# Recognition of a Massilia DUF190 protein by an antibody Fv

The target was a DUF190 domain-containing protein from Massilia: MAIDLFCYSSNSKEELGLVIKGLSAQVEEFYSNKFIVSLAREASQIHHEIAMEHGLNARSLFLIRVNEKNAVEELPELVSMVKNIVGGNKVIVLLENEKLL

The starting binder was an antibody Fv: VH: DVQLQESGPSLVKPSQTLSLTCSVTGDSVIAHGISWIRKFPGNRLEYMGYVTFSGRTGYNPSLKSRISITRDTSKNQYYLDLNSVTTEDTATYYCANLLLSYWGQGTLVTVSA VL: DIVLTQSPATLSVTPGNSVSLSCRASQSVSYILHWYQQKSHESPRLLIKYTLLLESGIPSRFSGSGSGTDFTLSINSVETEDFGMYFCQQAKNFPFTFGGGTKLEIK

Numbering is sequential along each chain. Binder residues are marked VH or VL, and unmarked residues belong to the target. All structures and outcomes described here were computed, and none was measured experimentally.

The site was largely helical, with hydrophobic residues (Leu18, Phe30, Met81, Ile85), amides (Gln26, Asn84) and acids (Glu29, Glu74, Glu77). Initially, VH covered Glu29, Phe30 and the stretch from Glu74 to Ile85, while VL lay mainly along Leu18 to Glu29.

## 1. VH Ser101 to Thr

In CDR-H3, VH Ser101 formed a hydrogen bond to target Asn84. With the replacement by Thr applied, predicted binding was enhanced, and this variant became the running best.

Threonine kept the bond and also rested against Asn84. Its extra methyl group probably improved the fit without sacrificing the hydroxyl, although contacts elsewhere shifted too.

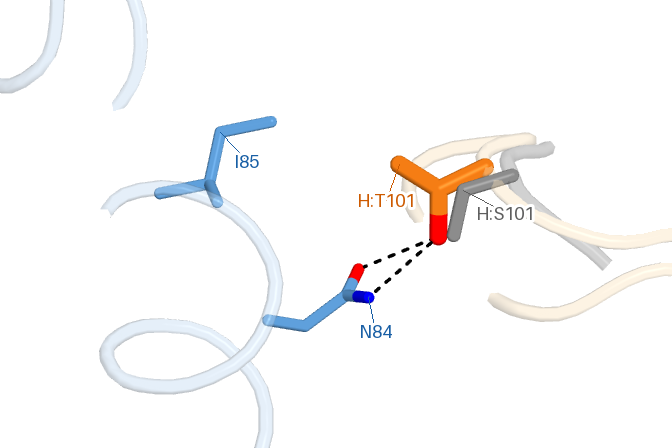
VH Ser101 to Thr beside target Asn84 and Ile85, with the old side chain gray, the new one orange and target residues blue. The close-ups each come from a single predicted structure, whose polar contacts are dashed; the text counts only contacts that most of the models share.

## 2. VH Ile30 to Leu and VH Gly33 to Leu

In CDR-H1, VH Ile30 grazed target Ser80, and the backbone of VH Gly33 hydrogen-bonded to Glu77. When both became Leu, the model showed looser binding, and the pair was discarded.

VH Leu30 made a backbone bond to Asn84, and VH Leu33 touched Phe30, Glu77 and Met81. However, the glycine's bond disappeared, as did those from VH Tyr50 to Glu29. Added bulk may have displaced these polar contacts, though neither replacement was tested alone.

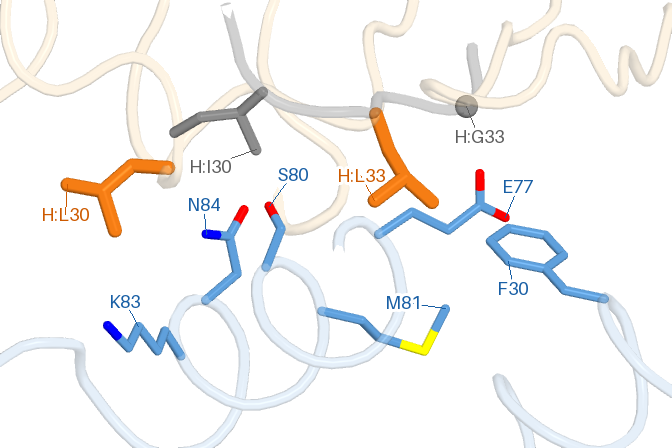
VH Ile30 to Leu and VH Gly33 to Leu, with target Phe30, Glu77, Met81 and Asn84.

## 3. VL Tyr50 to Val

VL Tyr50, in CDR-L2, lay against target Val19, Gly22 and Ile85 and hydrogen-bonded to Gln26. With Val there, the binder was expected to bind more avidly, and the replacement was carried forward.

Valine met Leu18, while VL Ile32 gained contact with Lys21. A compact aliphatic group may have suited this hydrophobic stretch of helix better than the large ring.

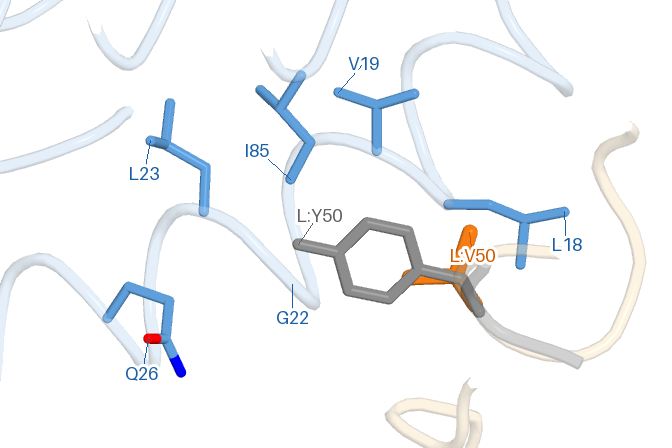
VL Tyr50 to Val, with target Leu18, Val19, Gly22, Gln26 and Ile85.

## 4. VH Ala31 to Leu and VH Phe53 to Arg

VH Ala31 in CDR-H1 had no stable target contact, while VH Phe53 in CDR-H2 bonded to Glu77 through its backbone. Placed in the running best, the two replacements appeared strongly unfavorable to modelled binding and were dropped.

The leucine found no lasting partner. The arginine formed a salt bridge with Glu77, but the backbone bond was lost. Charge pairing may have been a poor exchange, although the leucine could share responsibility.

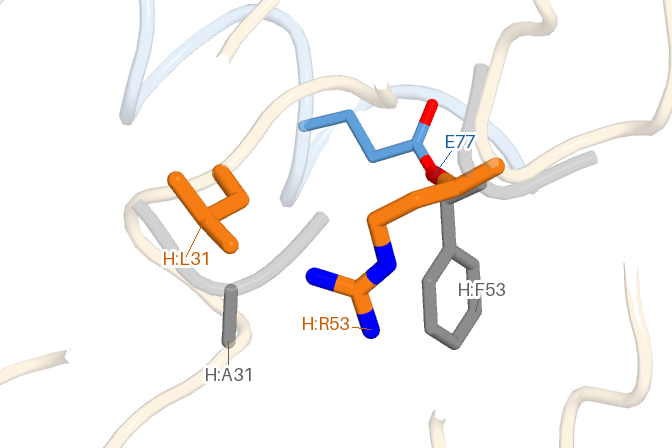
VH Ala31 to Leu and VH Phe53 to Arg, with target Glu77.

## 5. VH His32 to Asp and VH Leu99 to Val

VH His32 in CDR-H1 touched target Pro76 and Glu77, and VH Leu99 in CDR-H3 touched Gln26, Met81 and Asn84. Bearing both replacements, the binder was predicted to bind more strongly and became the running best.

Aspartate lay against Ser80 and Met81 and hydrogen-bonded to Asn84, while valine contacted Met81 and Ile85. Framework residue VL Lys49 gained a bond to the Val86 backbone, although VH Gly33 and VH Thr101 lost their hydrogen bonds. The smaller side chains may together have fitted this helix better, but their contributions could not be separated.

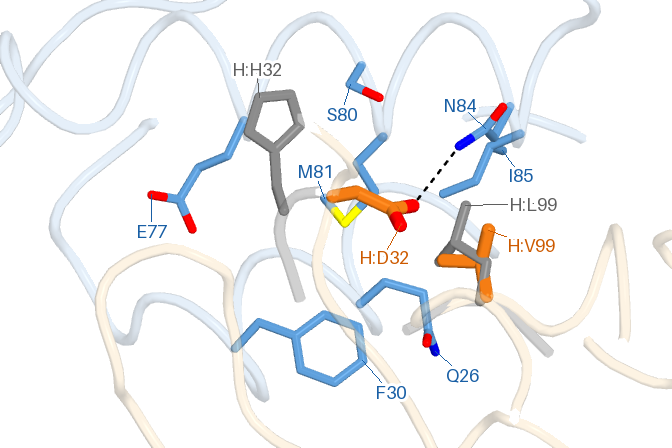
VH His32 to Asp and VH Leu99 to Val, with target Ser80, Met81, Asn84 and Ile85.

## 6. VL Phe96 to Tyr

VL Phe96, in CDR-L3, rested on target Phe30. With Tyr in its place, computed binding was roughly maintained, and the running best was unchanged.

Tyrosine touched and hydrogen-bonded to Gln26, while VL Ala91 lost its backbone bond to that residue. One bond apparently substituted for another.

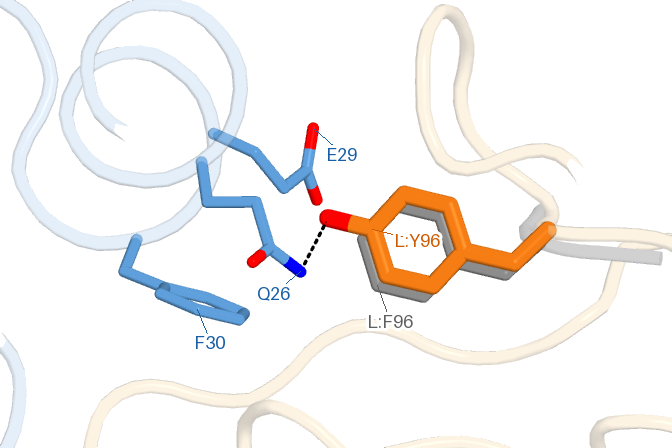
VL Phe96 to Tyr, with target Gln26, Glu29 and Phe30.

## 7. VH Phe53 to Asp

VH Phe53 lay against target Glu77 and bonded to it through the backbone. Introducing Asp gave looser predicted binding, so phenylalanine stayed.

Aspartate still touched Glu77 but, like arginine earlier, lacked the backbone bond. The ring may have helped position the loop, and repulsion between carboxylates could have added to the cost.

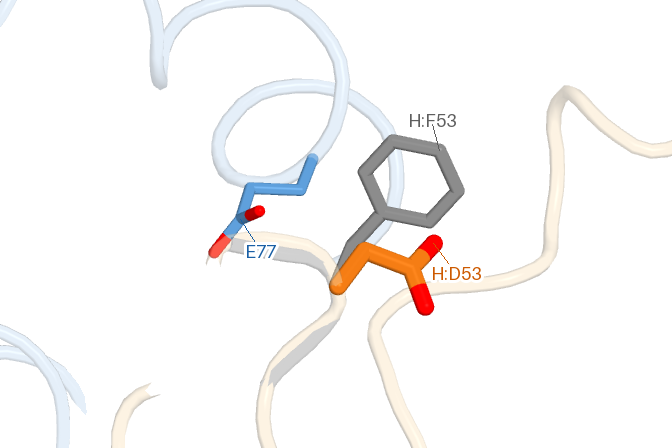
VH Phe53 to Asp, with target Glu77.

## 8. VH Tyr50 to Leu

VH Tyr50, in CDR-H2, contacted target Glu29 and Phe30 and hydrogen-bonded to both the side chain and backbone of Glu29. With Leu there, the binder was expected to bind far less avidly, and the variant was set aside.

Leucine retained only the Phe30 contact. Lacking a hydroxyl, it could not bond to Glu29, which probably explained much of the loss.

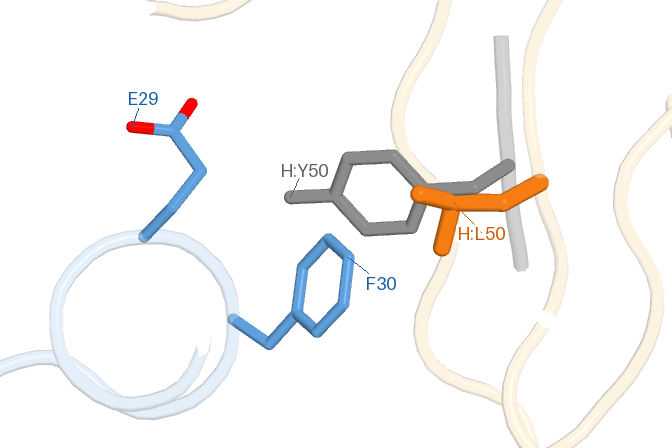
VH Tyr50 to Leu, with target Glu29 and Phe30.

## 9. VH Thr52 to Met

VH Thr52, in CDR-H2, sat against target Phe30 and Tyr31. Placed in the running best, Met seemed inconsequential for modelled binding and was not adopted.

Methionine touched the same rings, presumably because its flexible chain could adapt. Changes elsewhere may have cancelled out: VH Arg56 gained a salt bridge to Glu74, for example, while VH Asp32 lost its bond to Asn84.

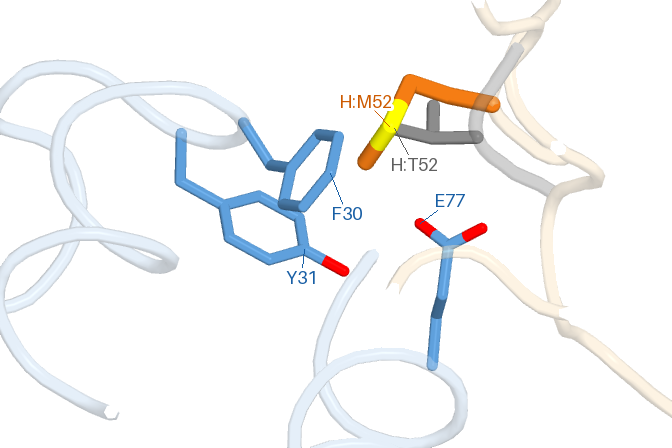
VH Thr52 to Met, with target Phe30, Tyr31 and Glu77.

## 10. VH Tyr50 to Asn

VH Tyr50, which bonded to target Glu29 and touched Phe30, was replaced by a small amide. Bearing Asn, the binder was predicted to bind far less strongly, so tyrosine was retained.

Asparagine contacted only Phe30. Although able to form hydrogen bonds, it was probably too short to reach Glu29.

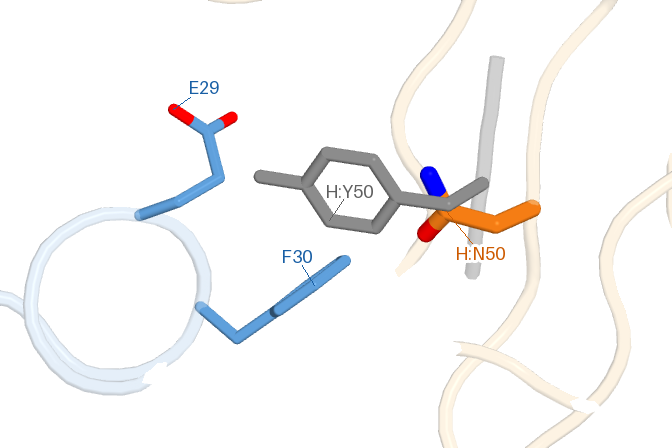
VH Tyr50 to Asn, with target Glu29 and Phe30.

## 11. VL Leu53 to Ile

VL Leu53, in CDR-L2, touched target Glu15. With the replacement by Ile applied, predicted binding was essentially maintained, and the running best kept leucine.

Isoleucine made the same contact, suggesting that this position was insensitive to side-chain branching.

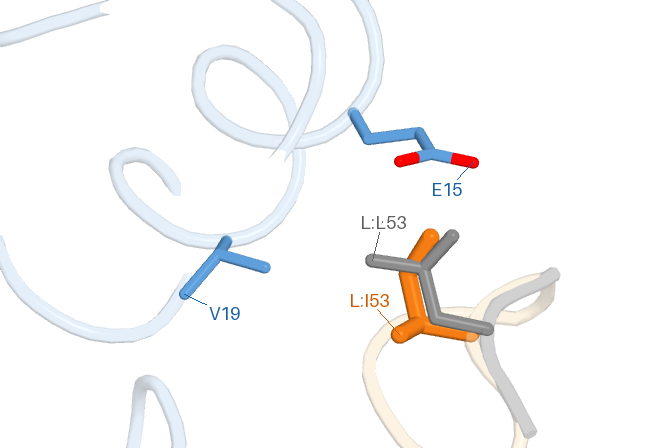
VL Leu53 to Ile, with target Glu15 and Val19.

## 12. VH Tyr50 to Lys

This replacement put a positive charge where VH Tyr50 met target Glu29 and Phe30. When Lys was introduced, the model showed much looser binding, and the variant was rejected.

Lysine touched both residues and formed a salt bridge with Glu29, but made no bond to its backbone. Together with leucine and asparagine, it suggested that this position needed a rigid ring holding a hydroxyl in place.

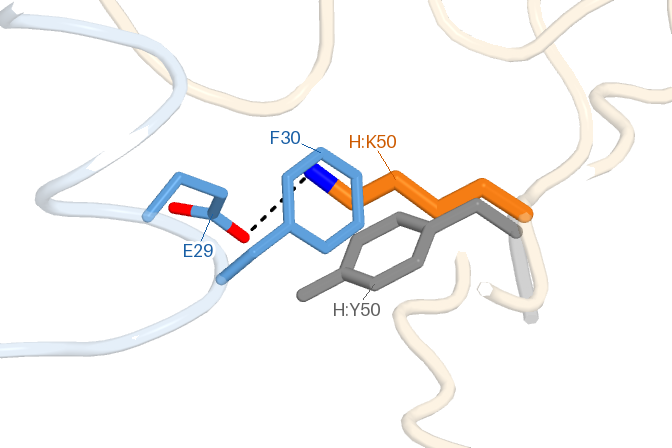
VH Tyr50 to Lys, with target Glu29 and Phe30.

## 13. VH Thr52 to Tyr

VH Thr52, lying against target Phe30 and Tyr31, was exchanged for an aromatic residue. With Tyr, the binder was expected to bind much less avidly, so threonine remained.

Tyrosine touched and hydrogen-bonded to target Tyr31 and Glu74. However, bonds were lost from VH Asp32 to Asn84, VH Tyr50 to the Glu29 backbone, and VH Phe53 to Glu77. Methionine had spared the last of these, so the rigid ring may have disturbed the loop more severely.

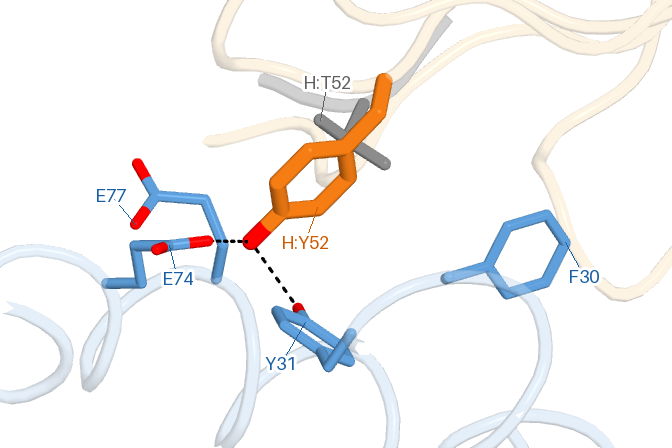
VH Thr52 to Tyr, with target Phe30, Tyr31, Glu74 and Glu77.

## 14. VH Ala31 to Ser and VH Asn97 to Tyr

VH Ala31 only brushed target Glu77 and Ser80, and VH Asn97 in CDR-H3 scarcely reached Asn84. In the running best, the paired replacements appeared highly unfavorable to computed binding, and neither was kept.

Serine contacted Pro76 and Glu77, whereas tyrosine had no persistent target partner. VH Tyr50 and VL Lys49 lost their bonds to the backbones of Glu29 and Val86, respectively. The bulky ring may have shifted neighboring loops, but its effect was not isolated.

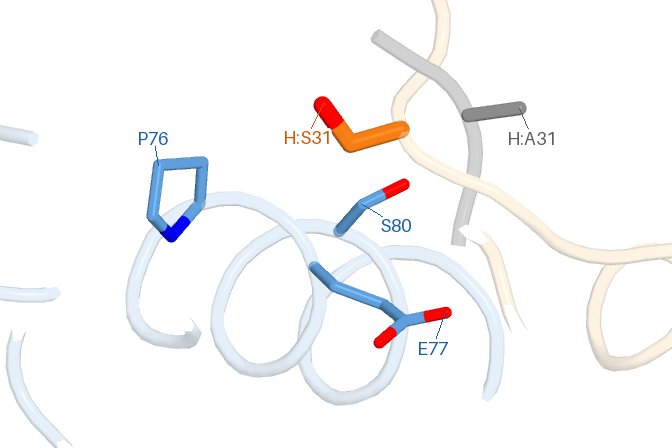
VH Ala31 to Ser, with target Pro76, Glu77 and Ser80.

## 15. VH Asn97 to Asp

VH Asn97, in marginal contact with target Asn84, was replaced by its acidic counterpart. Bearing Asp, the binder was predicted to bind less strongly, and the running best stood.

Aspartate hydrogen-bonded to Asn84, and VH Tyr102 also reached that residue, but VL Lys49 lost its bond to Val86. These contacts did not clearly explain the decline, though partly burying a charge may have been costly.

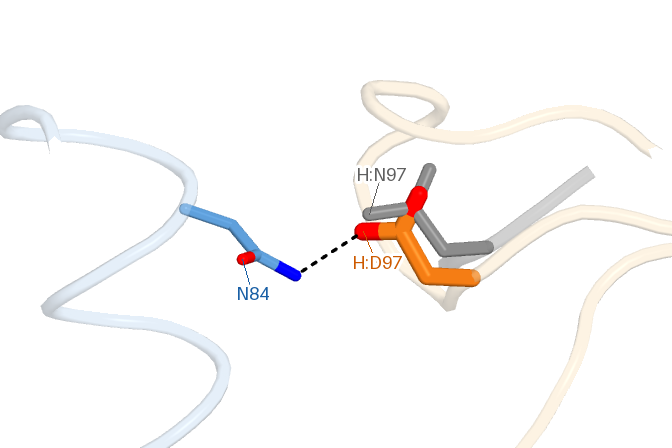
VH Asn97 to Asp, with target Asn84.

## The resulting design and the target's preferences

Variant 5 was the best overall, with much better predicted binding than the start. It carried VH His32 to Asp, VH Leu99 to Val, VH Ser101 to Thr and VL Tyr50 to Val.

Its sequence was: VH: DVQLQESGPSLVKPSQTLSLTCSVTGDSVIADGISWIRKFPGNRLEYMGYVTFSGRTGYNPSLKSRISITRDTSKNQYYLDLNSVTTEDTATYYCANLVLTYWGQGTLVTVSA VL: DIVLTQSPATLSVTPGNSVSLSCRASQSVSYILHWYQQKSHESPRLLIKVTLLLESGIPSRFSGSGSGTDFTLSINSVETEDFGMYFCQQAKNFPFTFGGGTKLEIK

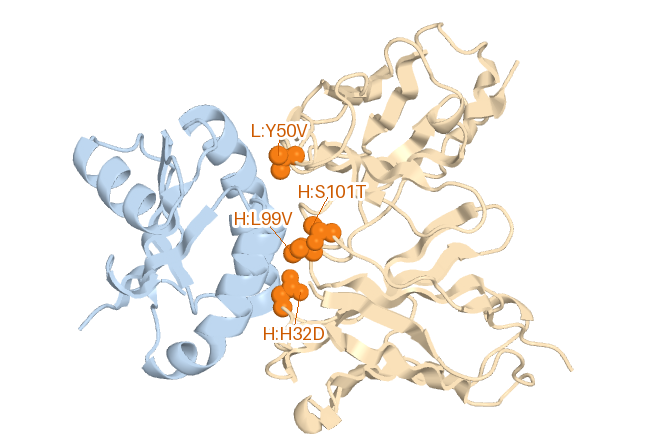
The final complex, with the target pale blue, the binder pale orange and side chains that differ from the start as orange spheres.

The predictions most clearly favored tyrosine at VH position 50, with its ring against target Phe30 and its hydroxyl bonded to Glu29. Nearby, they favored keeping VH Phe53 and its backbone bond to Glu77, along with a small or flexible residue at VH position 52. VH Ser54 and VH Arg56 supplied further hydrogen bonds but were never varied.

Elsewhere, the predictions favored compact side chains: VL Val50 against Leu18 and Val19, threonine at VH position 101, and the pair VH Asp32 and VH Val99 along Ser80 to Ile85. Conservative replacements at VL positions 53 and 96 were tolerated without benefit.

The models argued against tyrosine at VH position 52, an acid at VH position 53 or 97 and, less certainly, added bulk at VH positions 33 and 97. They also gave no support to pursuing the target's glutamates with positive charges at the expense of aromatic residues, since a new salt bridge did not make up for what was lost.